Target: glutamate 5-kinase from Pseudomonas.

Target sequence: MTRRLGPATTKPPAAGAGSSTKSEVSVRDEMQAIFGQMFDSVFSESVTSFAGEYPGPGVFDPVTETTTSQPVRYSGRGVFHNYEANRIDGINILVGDIQLIALINEVSDQPAVGHELSTTDVVPILGGPLAGYRIVRVGGDPAGVHHDLQLRKA

Starting minibinder: NKKEKIKEEMRKMLKSFLRQGTKLVREFSKLKSPEEREEAQEKFDKLAEDFRRIAKRFRKKLLEEEKKEKEK

Folding the sequences together gives this model.
């Protein structure tokens, strides 16, 4: 004898009730994997490796009573673009600013304003290596797919 | 020259697809109902499929241009 209180409306077949639903993290990871594979293959000639650098935390030595720090270096790869002329307003985006698009999972640290970026390889839009540029804005996707970094020559 | 034009188009397409993919991931973070999430998942699957197809087409164009340069 089965008694079901309130079965007049059938329980809707819950979408995903008996199976896992894809999470935001899983979709993010899948998107990054797809773009990473394409950075490796079809877009490999458009992608340039870069290094980032910022001052590390100070370390106090109580014997010498001095604080020292070493630069922290990190790496990544991405695509460098010029900003389109209609976006250059002379206030937020200046002539000569460079946009760097990189996948968050491919950059080994968190980029931040003031970090210095450089390349050893030629950046196509520059015709030479990137040198003397700093991050002036960290934009991009708070959902975690890519960085959108605005770079400016110091 | 023709290879460089193809590469430039690929960079623009990559930026466009990254932008579209990012919008979909952000839509996932805002969604509250299972129906909305299923629709967003379908859009993501279509975007990924379209991106793979178009990337294969650009790869073919690059290989053809490389072949032409070697035969000269």
């Amino acid at each position: 004898m089965t008694r079901r209180l309130g079965p007049a409306t059938t329980k809707p077949p819950a979408a995903g009730a008996g199976s896992s639903t894809k999470s935001e993290v899983s979709v993010r990871d899948e998107m990054q994997a797809i773009f990473g594979q394409m950075f490796d293959s079809v877009f490999s000639e458009s992608v340039t490796s870069f290094a980032g650098e910022y001052p590390g935390p100070g370390v106090f030595d109580p014997v010498t009573e001095t604080t020292t720090s070493q630069p922290v270096r990190y790496s990544g790869r991405g695509v460098f673009h010029n900003y389109e002329a209609n976006r250059i307003d002379g206030i937020n985006i200046l002539v000569g600013d460079i946009q760097l698009i990189a996948l968050i999972n491919e950059v080994s640290d968190q980029p931040a304003v003031g970090h210095e970026l450089s390349t050893t390889d030629v950046v196509p839009i520059l015709g030479g290596p990137l040198a003397g540029y700093r991050i002036v804005r960290v934009g991009g996707d708070p959902a975690g797919v890519h960085h959108d970094l605005q770079l400016r020559k110091a | 020259n023709k290879k460089e034009k193809i590469k430039e188009e690929m960079r623009k397409m990559l930026k466009s697809f990254l932008r579209q993919g990012t919008k979909l991931v952000r839509e996932f973070s805002k969604l509250k109902s299972p129906e909305e999430r299923e629709e967003a998942q379908e859009k993501f699957d279509k975007l990924a499929e379209d991106f793979r197809r178009i990337a294969k087409r650009f790869r073919k164009k690059l290989l053809e241009e490389e072949k032409k340069e070697k035969e000269k």

Nothing here has been tested at the bench: all structures and binding effects are computed predictions.

## Round 1: M10Y and V25R

With M10Y and V25R, both in the binder's first helix, the design ranks lower than the start. Met10 originally rests on the target's Val42 and Phe43, and Val25 on its Arg28, Ala143 and Val145. The variant cannot be placed reliably, so its contacts are unknown. Either larger side chain might fit poorly, and the starting design remains the current lead.

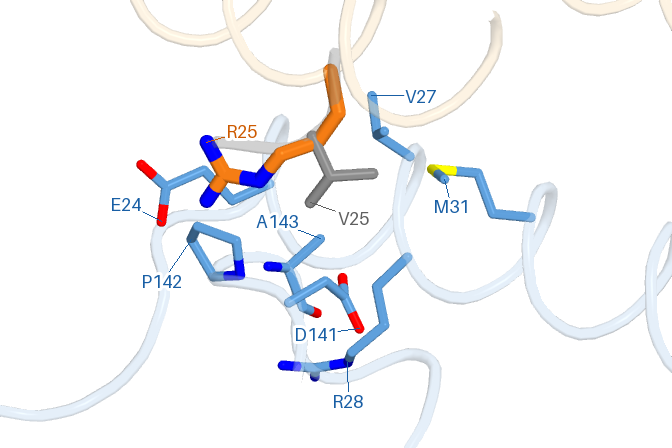
V25R near target Arg28, Met31 and Ala143, with the old side chain gray, the new one orange and target residues blue. Throughout, dashed lines are the polar contacts of just the one model drawn; only those that persist from model to model count as bonds in the text.

## Round 2: M13L and R26N

M13L and R26N together leave predicted binding about the same. On the first helix, Leu13 takes over methionine's contact with target Phe43, and Asn26 touches target Pro142 as arginine did. Binder Val25 loses target Arg28, but the preserved packing may explain the tolerance. Neither mutation is kept.

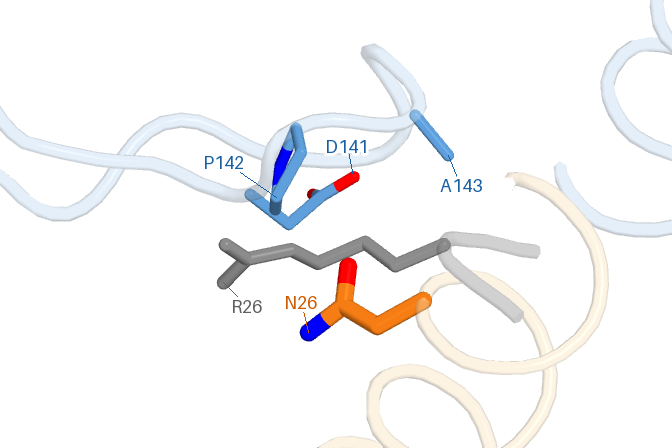
R26N beside target Asp141, Pro142 and Ala143.

## Round 3: F17L

F17L, in the first helix, ranks higher and becomes the current lead. Leucine lies against target Phe35 just as phenylalanine did. Elsewhere, binder Val25 gains target Met31, while binder Phe51 and Arg52 lose some packing. The smaller side chain may let the helices settle differently, though the contacts offer no clear explanation.

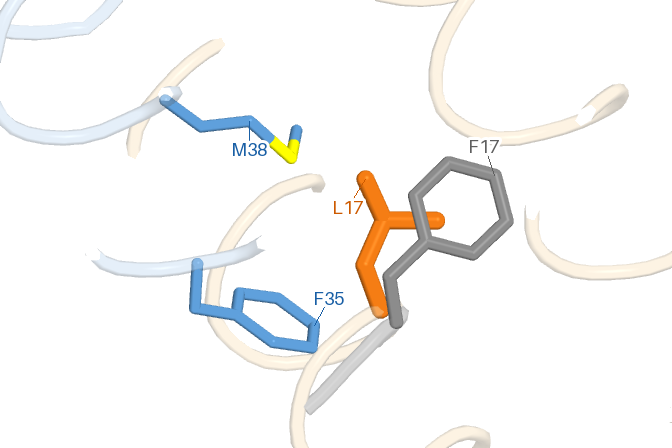
F17L with target Phe35 and Met38.

## Round 4: K12Q

K12Q makes no appreciable difference to the ranking and is dropped. Lys12, on the first helix, only grazes target His81, and glutamine brushes His81 and Glu84. The position seems too peripheral for its charge to matter much.

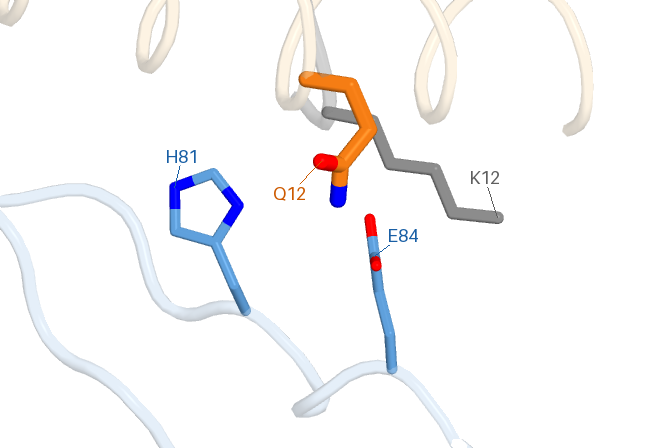
K12Q near target His81 and Glu84.

## Round 5: S29D

Predicted binding holds steady with S29D. Ser29, late in the first helix, touches target Glu24. Aspartate keeps that contact while bringing like charges together, apparently at little cost, perhaps because water screens them. Serine stays.

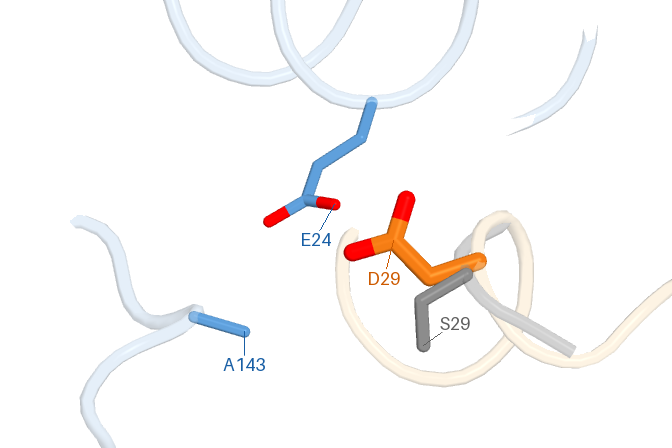
S29D near target Glu24 and Ala143, with the old binder laid onto the new pose.

## Round 6: L18I

The L18I variant is predicted to bind far better and takes over as the current lead. Leu18, midway along the first helix, packs only against target Phe35. Isoleucine also reaches Phe39, Ile101 and His146, spanning the target's helical and strand surfaces. The two residues are isomers, so shape is the likely advantage. Binder Arg19 also gains a salt bridge to target Asp148, and binder Arg11 reaches target Pro124.

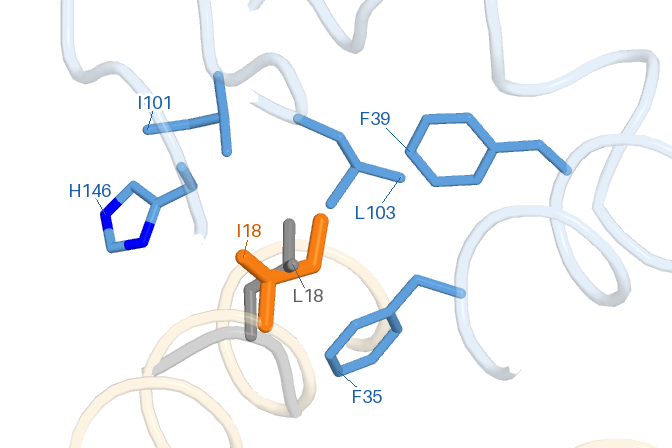
L18I among target Phe35, Phe39, Ile101 and His146.

## Round 7: F44W

F44W ranks far lower than the current lead and is discarded. Phe44, on the second helix, lies across target Val27, Glu30, Met31 and Ile34. Tryptophan retains them all and adds a hydrogen bond to Glu30, so the contacts do not account for the drop. Its larger ring may be awkward to accommodate.

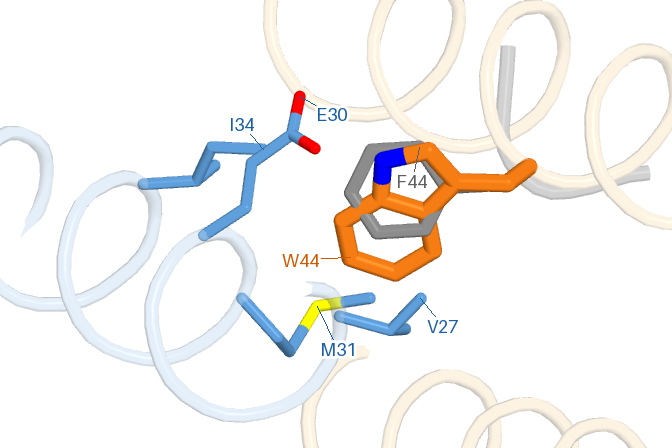
F44W against target Val27, Glu30, Met31 and Ile34.

## Round 8: A48F

With A48F, predicted binding is much weaker. Ala48, a turn beyond Phe44, makes only glancing contact with target Ile34, and the variant yields no dependable pose. The gap may be too narrow for an aromatic ring, so alanine is retained.

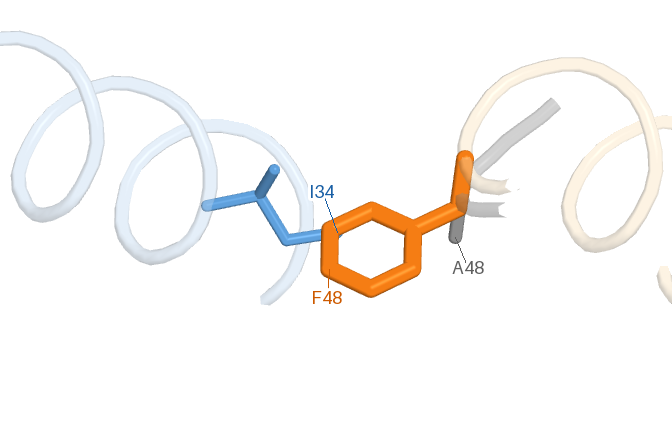
A48F near target Ile34, with the variant laid onto the earlier design's pose.

## Round 9: V25S

V25S is predicted to bind worse and is not adopted. In the current lead, Val25 nestles among target Val27, Arg28, Met31, Ala143 and Val145. Serine trades that packing for a hydrogen bond to the Ala143 backbone, which probably cannot repay the loss of buried nonpolar surface.

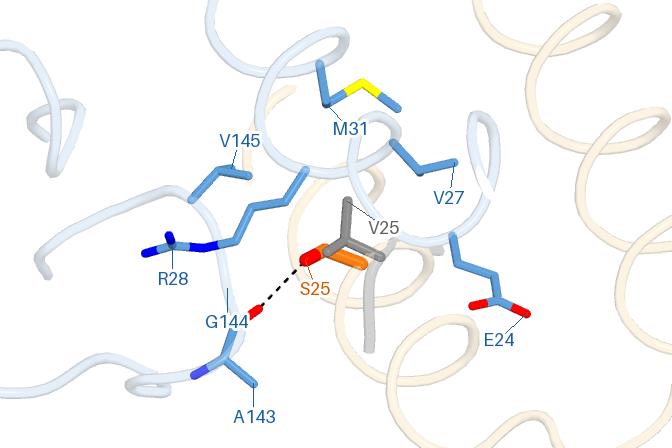
V25S among target Val27, Arg28, Met31, Ala143 and Val145.

## Round 10: K7L and T22S

K7L with T22S, both on the first helix, ranks higher, and the pair is carried forward. Leu7 gives up lysine's salt bridge to target Glu45 and makes little contact, but binder Lys3 picks up the bridge. Thr22 had packed on target Val145 and His146 and hydrogen-bonded to His146. Serine keeps that bond, adds bonds to the backbone of both residues, and touches Asp141 and Gly144. Losing a methyl group may let the hydroxyl sit closer, but neither mutation is tested alone.

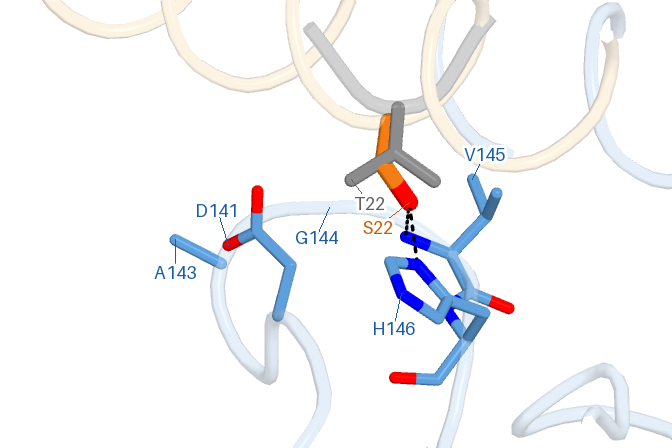
T22S beside target Asp141, Gly144, Val145 and His146.

## Round 11: R11A

Predicted binding weakens with R11A, so arginine stays. From the first helix, Arg11 stretches across target Ser46, Val79 and Pro124. Alanine loses this packing and retains only a backbone hydrogen bond with His81, while binder Ser22 loses its bonds to the target backbone. Arginine forms no salt bridge here, which suggests that its reach is what counts.

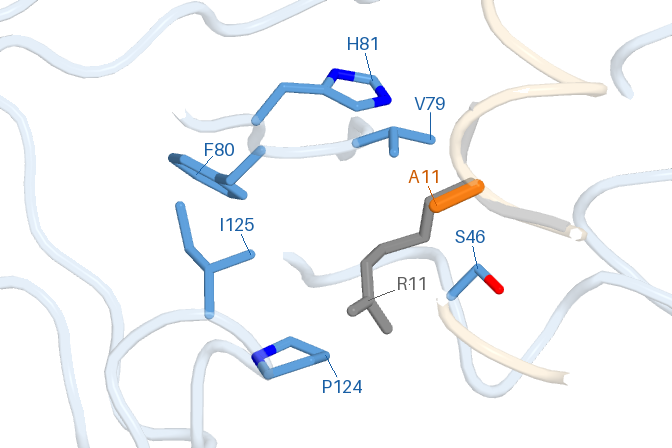
R11A near target Ser46, Val79, His81 and Pro124.

## Round 12: F51M and A55E

The second-helix pair F51M and A55E ranks level with the current lead and is left out. Met51 preserves phenylalanine's contacts with target Phe35 and Met38 and adds Ile34. Ala55 only skims target Val42 and Phe43, whereas glutamate packs on Val42 and hydrogen-bonds to Ser41. The added contacts bring no net gain, though the two mutations could offset each other.

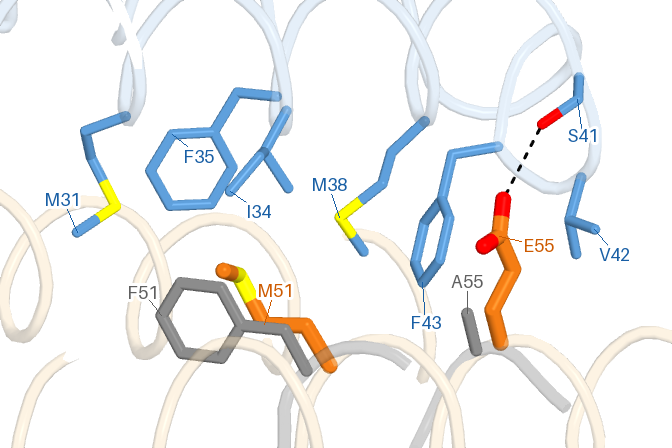
F51M and A55E along target Ile34, Phe35, Met38, Ser41 and Val42.

## Round 13: I18V

The design ranks far lower with I18V. Valine still meets target Phe35 and His146 but no longer reaches Phe39 or Ile101, and binder Arg19 loses its bridge to target Asp148. Taken with the leucine result, this suggests that the site needs both isoleucine's branching near the backbone and its length. Ile18 is kept.

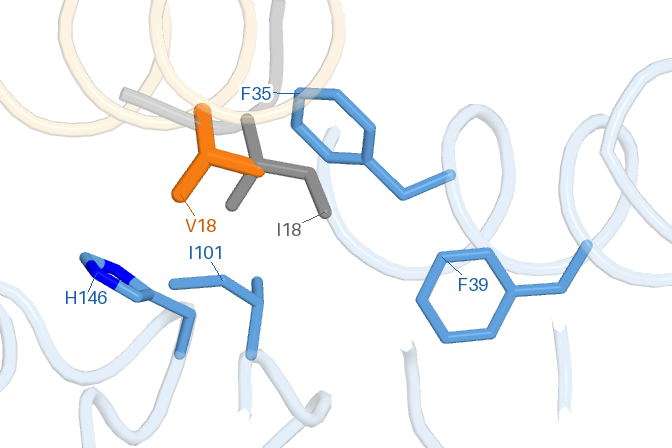
I18V among target Phe35, Phe39, Ile101 and His146.

## Round 14: K3R and M10Q

Combining K3R and M10Q gives weaker predicted binding, and neither is kept. At the start of the first helix, Arg3 maintains lysine's bridge to target Glu45. Gln10 holds methionine's contact with target Phe43 but exchanges Val42 for packing and a hydrogen bond with Ser46. Binder Ser22 also loses its bonds to the target backbone. A polar amide on a greasy patch is a plausible cause, though its effect is not isolated.

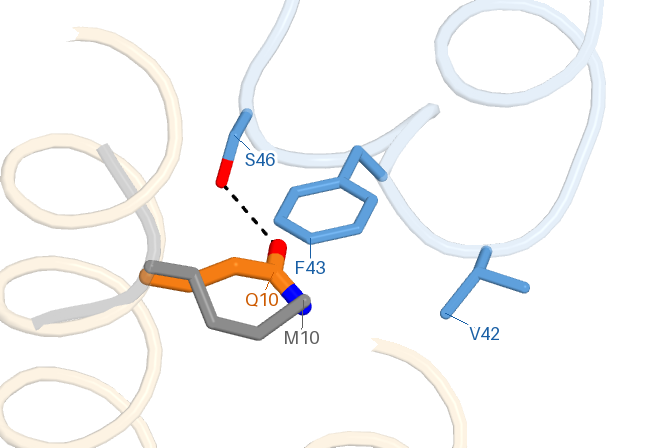
M10Q beside target Val42, Phe43 and Ser46.

## Round 15: R19F

R19F leaves the ranking essentially unchanged. Arg19, on the first helix, pairs with target Asp148 but also sits near the positive Arg87. Phenylalanine removes both attraction and repulsion and instead leans on target Ile101 and His146. The trade appears even, and arginine remains.

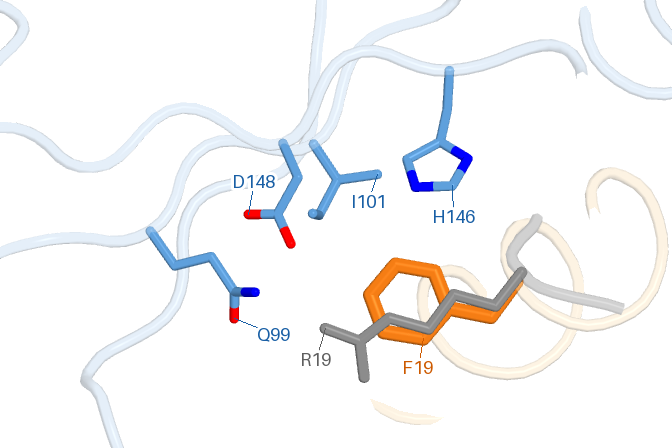
R19F near target Ile101, His146 and Asp148.

## Round 16: M10Q and F44W

M10Q paired with F44W is predicted to bind far worse and is set aside. Gln10 again replaces methionine's packing on target Val42 with polar contacts, here to Ser46 and the Val42 backbone. Trp44 keeps target Val27, Glu30 and Met31 but loses Ile34. F44W alone caused a large drop in an earlier lead, so it may explain much of this one.

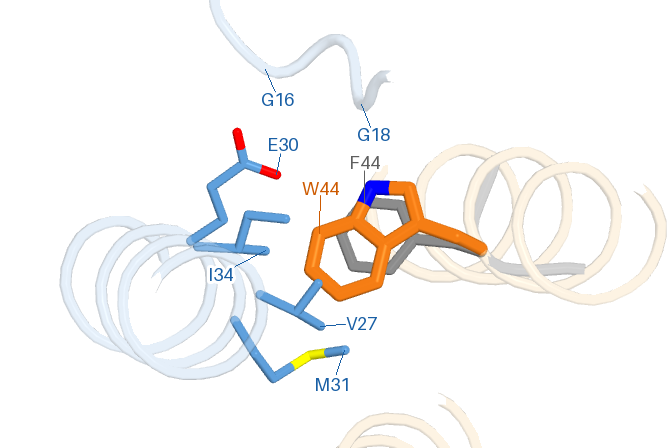
F44W with target Val27, Glu30, Met31 and Ile34.

## Round 17: L14N

L14N ranks far lower, leaving the current lead in place. Leu14, a turn before Ile18, packs against target Phe39, Phe43 and Val79. Asparagine keeps only Phe43, and binder Lys3 loses its bridge to target Glu45. The shorter, polar side chain probably leaves a hydrophobic hollow poorly filled.

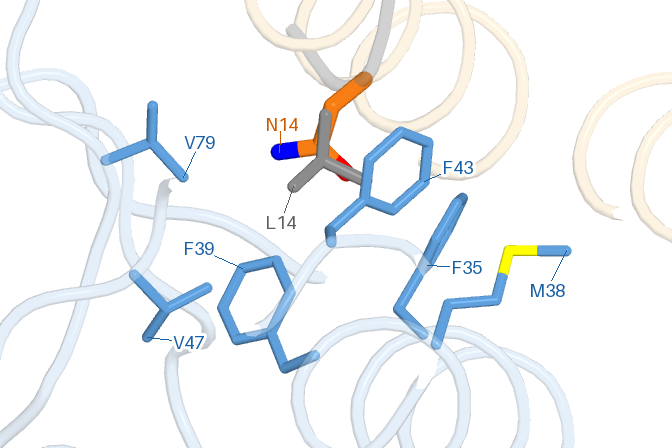
L14N near target Phe39, Phe43 and Val79.

## Final design

The best design carries K7L, F17L, L18I and T22S, and its predicted binding is far stronger than that of the start.

Final sequence: NKKEKILEEMRKMLKSLIRQGSKLVREFSKLKSPEEREEAQEKFDKLAEDFRRIAKRFRKKLLEEEKKEKEK

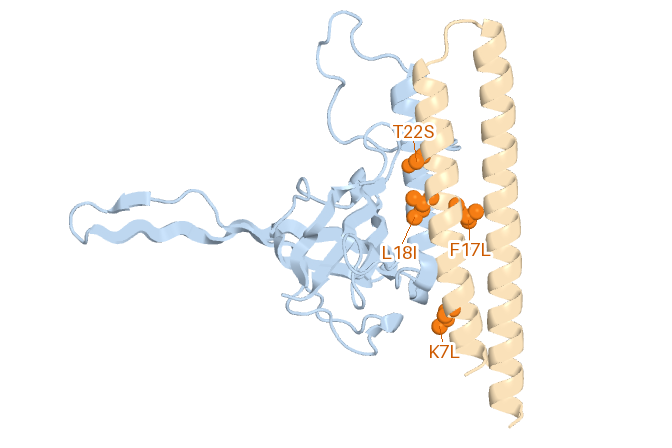
The final complex, with the target pale blue, the binder pale orange and side chains that differ from the start as orange spheres.

## What the target wants

The predictions favor closely fitted aliphatic side chains on the binder's first helix, facing the target's Phe35, Phe39 and Phe43. That means leucine at 14 and 17 and, especially, isoleucine at 18, which also reaches target Ile101. Arg11 supplies long-reaching packing, and Val25 a compact nonpolar contact. Methionine is the safest choice at 10, and serine suits the target backbone facing 22, although both were only changed alongside other positions. On the second helix, the predictions favor phenylalanine at 44 and a small residue at 48, near target Ile34.

The changes to avoid are polar replacements at 14 or 25, shortening at 11 or 18, and extra bulk at 44 or 48. Binder positions 12, 19 and 29 look more forgiving. Overall, an added hydrogen bond appears a poor substitute for a good hydrophobic fit.